Client: A tryptophan sits on a helix of my target, a sugar nucleotide-binding protein from Bifidobacterium longum, and I have a nanobody design aimed at the surface around it.

The target is: YTDIDEFDFSDPKAYEAYDWSLYGTIINAEELSADKCEIGENHARAWTINAQGPALLSRAAKDHHVTLVHASTDKVYGADSEAKAIAPESVYGQTKAAGDIAVANAPEHYILRRSESADSRNIVDTLFQLLDSHAEYGVYAVGD

The starting nanobody is: EVQLVESGGGLVQAGGSLRLSCVASGIGSNLDTMAWYRQPPGNERDWVATIIRRQINYADSVKGRFTVSRDNAKNTLYLQMNSLEPEDTATYYCWDFVNVIWGQGTLVTVSS

Consultant: That is target Trp47, numbering each chain sequentially rather than by an antibody scheme. The binder's Thr50 and its own Trp47 rest against it, while CDR3 lies along the target helix from Ala51 to Arg59. Every structure and binding outcome here is computed, and none is measured.

Client: Briefly, what does binder Asn57 to Asp do for binding?

Consultant: It improves predicted binding greatly. In CDR2, Asn57 hydrogen-bonds to target Gln94, whereas Asp lies against target His43 and Trp47 and hydrogen-bonds to both. A carboxylate plausibly suits their ring NH donors. Binder Gln55 takes over the bond to Gln94, and binder Ile52 gains contact with target Ala97 and Ile101. This variant becomes the incumbent, the design that mutations are added to and compared with.

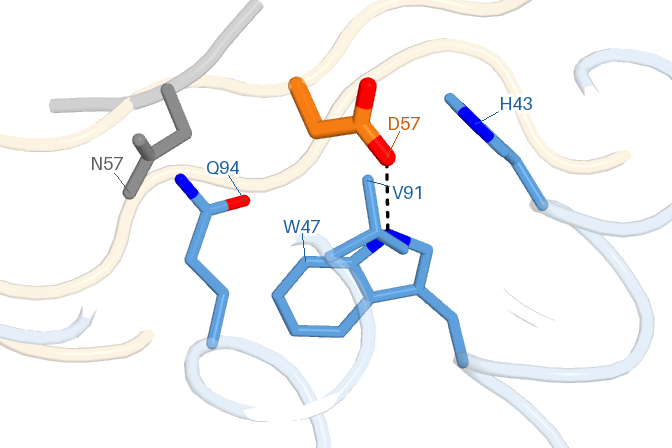
Binder Asn57 to Asp, with the old side chain gray, the new one orange, and target His43, Trp47, Val91 and Gln94 blue. Dashes in these pictures mark polar contacts in a single prediction; some don't hold up in repeat predictions, and the text doesn't count them.

Client: How does Thr50 to Lys with Trp95 to Phe change affinity?

Consultant: It probably lowers it sharply, by prediction. In the incumbent, Thr50 of CDR2 touches target Trp47, and Trp95 of CDR3 touches target Gln52. The variant has no reliably placed complex, so there are no new contacts to read. Burying a charge beside the target's indole could be costly, but either mutation may be responsible.

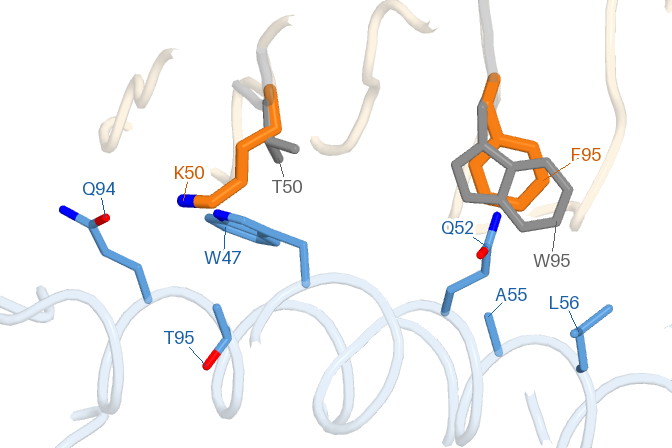
Thr50 to Lys and Trp95 to Phe, laid onto the incumbent's pose, with target Trp47, Gln52, Leu56 and Gln94.

Client: Is the Gln55 to Arg variant a weaker or stronger partner?

Consultant: Much weaker, it appears from the prediction. Arg keeps this CDR2 position's hydrogen bond and packing with target Gln94. However, binder Thr33 leaves target Ala98, and binder Ile52 trades target Ala97 and Ile101 for Trp47. The longer, charged side chain may unsettle its neighbors.

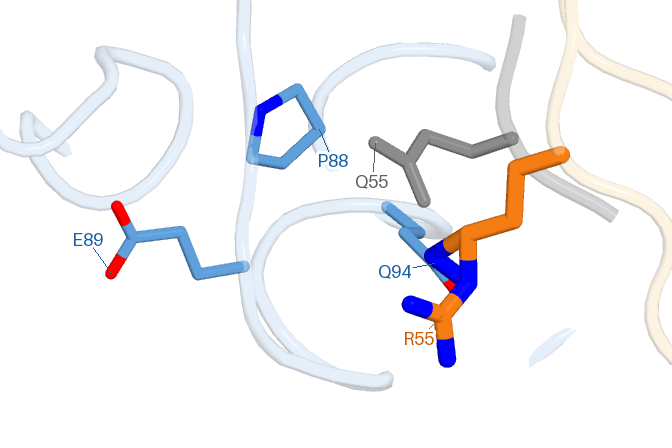
Gln55 to Arg, with target Pro88, Glu89 and Gln94.

Client: Does the variant with Tyr58 to Phe and Val98 to Leu lose affinity?

Consultant: Yes, a great deal of predicted affinity is lost, and the contacts don't explain it. Position 58 in CDR2 only grazes target His43 either way. In CDR3, Val98 skims target Ile101 and Asn105, while Leu packs against the first and bonds to the second through its backbone. Added contacts need not mean a better design.

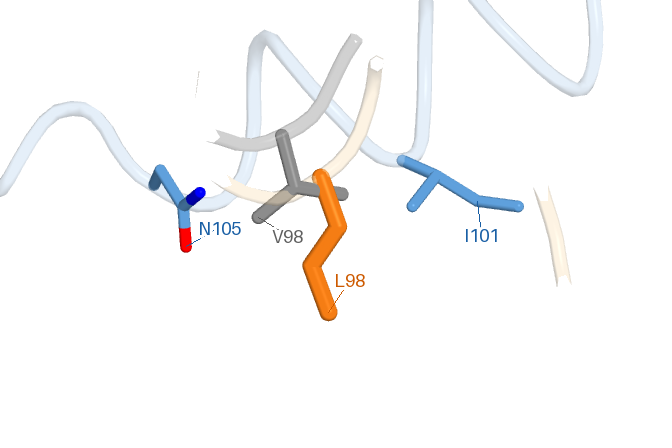
Val98 to Leu, with target Ile101 and Asn105.

Client: Any binding benefit from Thr50 to Arg with Asn99 to Asp?

Consultant: None, the pair is a large predicted liability. Beforehand, Thr50 meets target Trp47 and CDR3's Asn99 brushes target Arg59. Afterward, the binder cannot be placed with confidence. Both variants with a long cation at position 50 fare badly, which suggests a poor fit there, though neither isolates it.

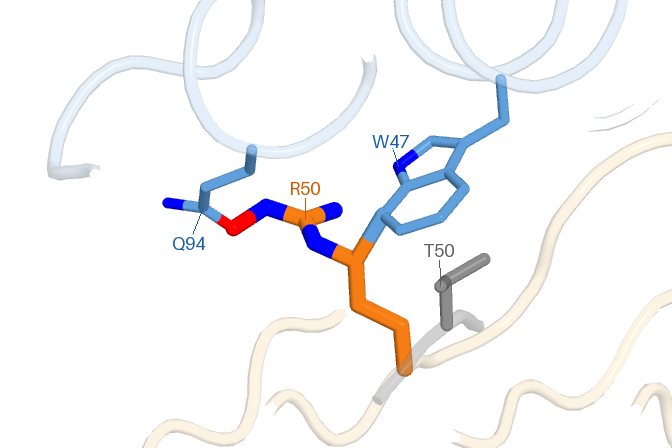
Thr50 to Arg, with target Trp47 and Gln94.

Client: Briefly, what about Ile52 to Val with Ile56 to Thr?

Consultant: That improves predicted binding. Both lie in CDR2. Ile52 sits against target Ala97, Ala98 and Ile101, while the shorter Val meets target Trp47 instead. Position 56 goes from no stable contact to a light touch on target Gln94. Binder Val98 settles against target Asn105, and binder Gln55 lets go of Gln94. The loop may seat better, but neither mutation can take sole credit. Both join Asp57 in the incumbent.

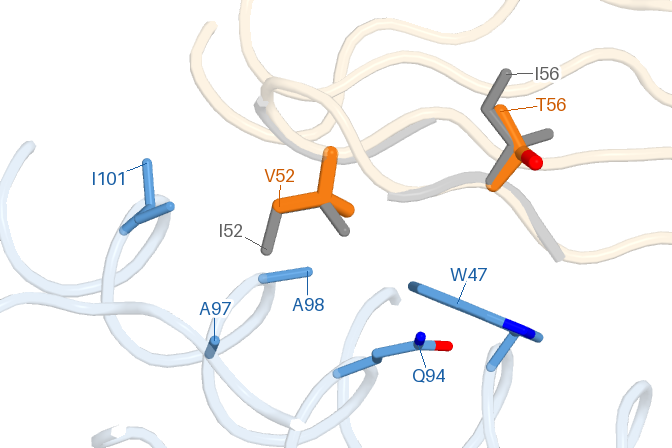
Ile52 to Val and Ile56 to Thr, with target Trp47, Gln94, Ala97, Ala98 and Ile101.

Client: How does Arg53 to Leu change affinity?

Consultant: It is predicted to leave it about unchanged. This CDR2 Arg hardly reaches target Ile86 and Ile101. Leu packs against both, and binder Val52 gains target Ala98. The hydrophobic match looks sensible but brings no clear advantage, so Arg53 stays.

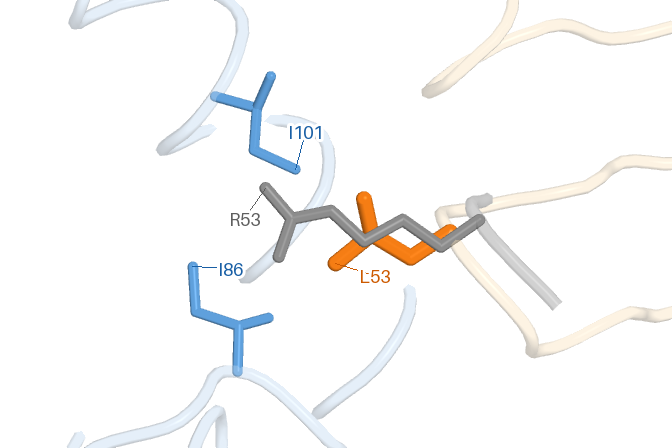
Arg53 to Leu, with target Ile86 and Ile101.

Client: Is the Thr33 to Ala variant a weaker or stronger partner?

Consultant: Apparently neither, as modelled. This CDR1 position loses its contact with target Ala98, and binder Gln55 loses its bond to the backbone of target Pro88. Perhaps in compensation, binder Val52 reaches Ala98 and framework Tyr37 hydrogen-bonds to target Gln52. The incumbent keeps Thr33.

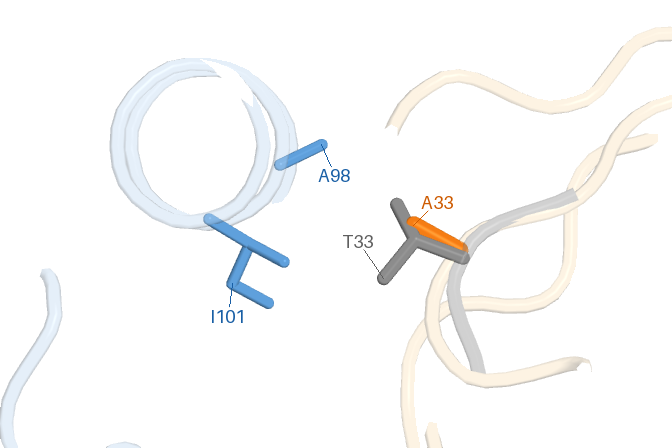
Thr33 to Ala, with target Ala98 and Ile101.

Client: Does the Val100 to Phe variant lose affinity?

Consultant: Yes, the computed loss is large. Both side chains at this CDR3 position lie against target Ala55, Leu56 and Arg59, so the ring finds no new partner. Despite some gains elsewhere, binder Val98 loses its backbone hydrogen bond to target Asn105. The extra bulk may push the loop out of place.

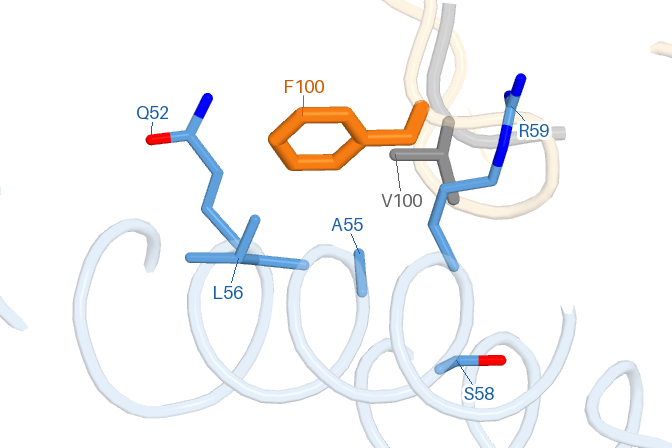
Val100 to Phe, with target Gln52, Ala55, Leu56, Ser58 and Arg59.

Client: Any binding benefit from Phe97 to Val?

Consultant: None, it is predicted to be a serious liability. Phe97 in CDR3 covers target Ala51, Gln52 and Ala55, whereas Val only skims target Ala51, Ala55, Ala98 and Ala102. Those small alanines seem to leave a hollow that a ring fills and Val cannot.

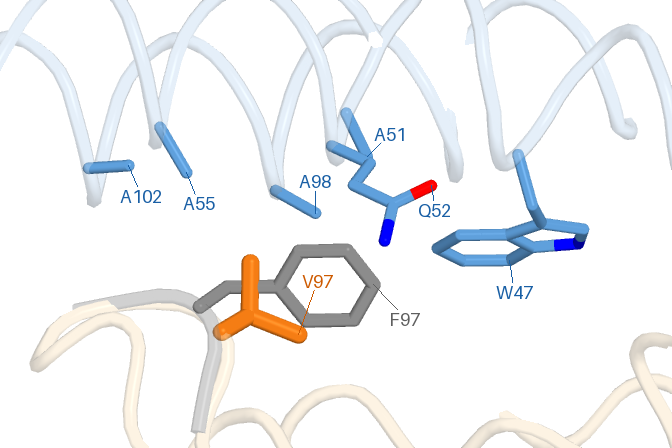
Phe97 to Val, with target Trp47, Ala51, Gln52, Ala55, Ala98 and Ala102.

Client: Briefly, Val52 to Asn and binding?

Consultant: It badly impairs predicted binding. Val rests on target Trp47, while Asn holds no lasting contact. Binder Gln55 and Val98 also lose their packing on target Pro88 and Asn105, respectively. An amide is probably a poor substitute on this nonpolar patch, where it finds no bonding partner.

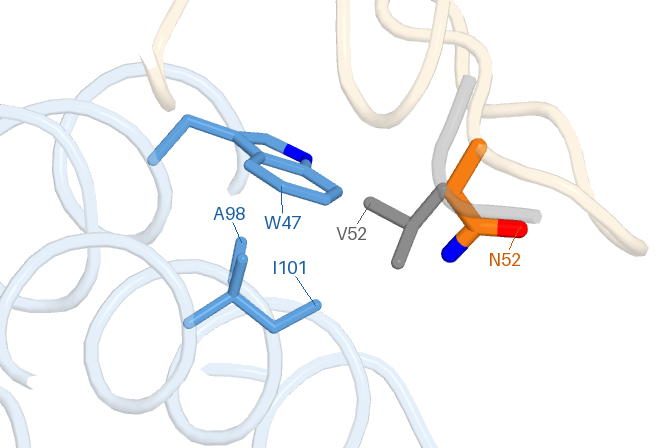
Val52 to Asn, with target Trp47, Ala98 and Ile101.

Client: How does Gln55 to Ser change affinity?

Consultant: It is expected to raise it. Ser keeps the hydrogen bond to the backbone of target Pro88 and shifts its packing from Pro88 to target Gln94. Binder Val52 gains target Ala98, and the backbones of binder Thr56 and Val100 bond to target Gln94 and Arg59, respectively. A shorter donor may let the binder sit closer. Ser55 enters the incumbent.

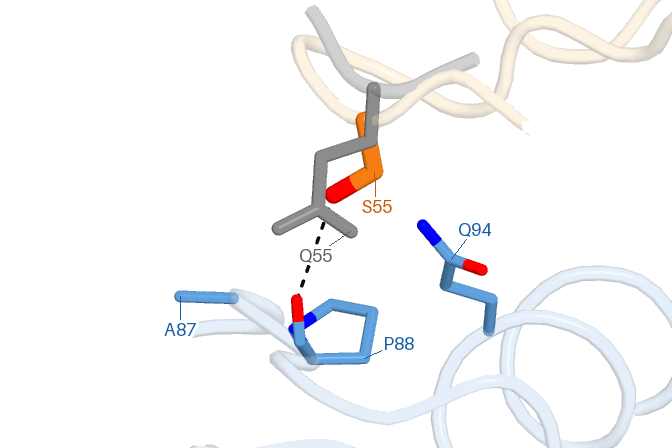
Gln55 to Ser, with target Ala87, Pro88 and Gln94.

Client: Is the Asp32 to Gly variant a weaker or stronger partner?

Consultant: Neither, the prediction suggests. Asp32 in CDR1 only grazes target Ile101, and Gly makes no steady contact. Binder Ser55 switches its hydrogen bond from target Pro88 to Gln94, and binder Val100 loses its bond to target Arg59. Position 32 looks peripheral, and Asp stays.

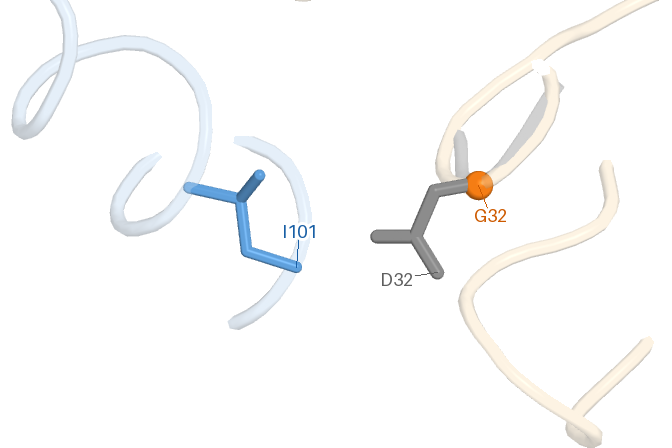
Asp32 to Gly, with target Ile101.

Client: Does the variant with Val52 to Ser and Thr56 to Lys lose affinity?

Consultant: Yes, modelled affinity falls steeply. Val52's packing on target Trp47 and Ala98 disappears, as does Thr56's backbone bond to target Gln94, and neither replacement finds a stable partner. Binder Ser55 also loses target Pro88 and Gln94. Together with the Asn result, this suggests that position 52 needs a nonpolar side chain, although Lys56 may contribute.

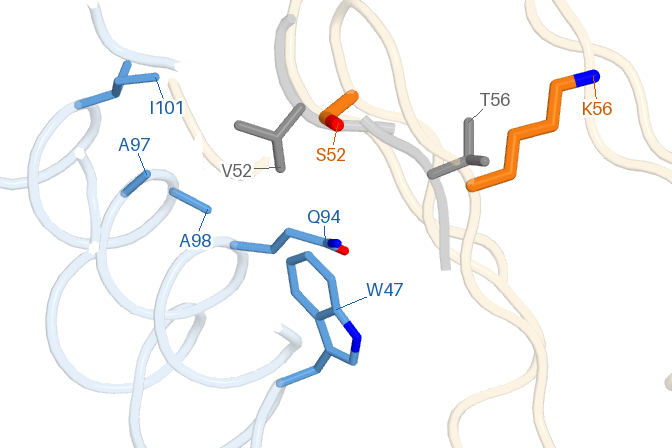
Val52 to Ser and Thr56 to Lys, with target Trp47, Gln94, Ala97, Ala98 and Ile101.

Client: Any binding benefit from Thr33 to Leu with Ser55 to Phe?

Consultant: None, the predicted cost is heavy. Leu33 keeps target Ala98 and adds Ile101. Phe55 lies against target Trp47 and Gln94, but its side chain cannot donate Ser's hydrogen bond to target Pro88. Binder Val52, Thr56 and Val98 each lose a contact too. The ring may crowd CDR2, but its effect cannot be separated from that of Leu33.

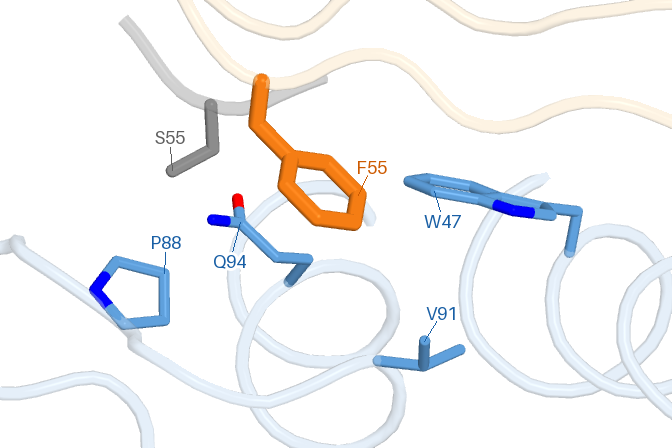
Ser55 to Phe, with target Trp47, Pro88, Val91 and Gln94.

Client: Which design comes out best overall?

Consultant: The incumbent carrying Ile52 to Val, Gln55 to Ser, Ile56 to Thr and Asn57 to Asp, all in CDR2. Its predicted binding is far better than the starting design's, and its interface is modelled with confidence.

Its sequence is: EVQLVESGGGLVQAGGSLRLSCVASGIGSNLDTMAWYRQPPGNERDWVATIVRRSTDYADSVKGRFTVSRDNAKNTLYLQMNSLEPEDTATYYCWDFVNVIWGQGTLVTVSS

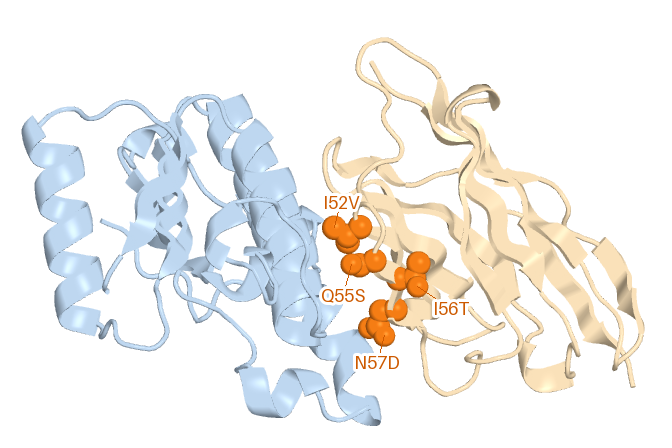
The whole final complex, with the target pale blue, the binder pale orange and the side chains that differ from the start as orange spheres.

Client: So what does this target want from a binder?

Consultant: The predictions favor a compact CDR2 around target Trp47. That means Asp at binder position 57 to bond with target His43 and Trp47, a modest hydrophobe such as Val at 52, and a small donor such as Ser at 55 for the backbone of target Pro88. Thr suits binder positions 50 and 56, though neither is tested alone. In CDR3, they favor a ring at 97 over the target's alanines and a compact Val at 100, with binder Trp95 and Val98 retained against target Gln52 and Asn105.

They disfavor polar side chains at binder position 52, Arg at 55, shrinking 97 to Val and enlarging 100 to Phe. Paired mutations also cast suspicion on long cations at 50 and a ring at 55. Trimming binder positions 32 or 33, or adding hydrophobic contact at 53, makes little predicted difference.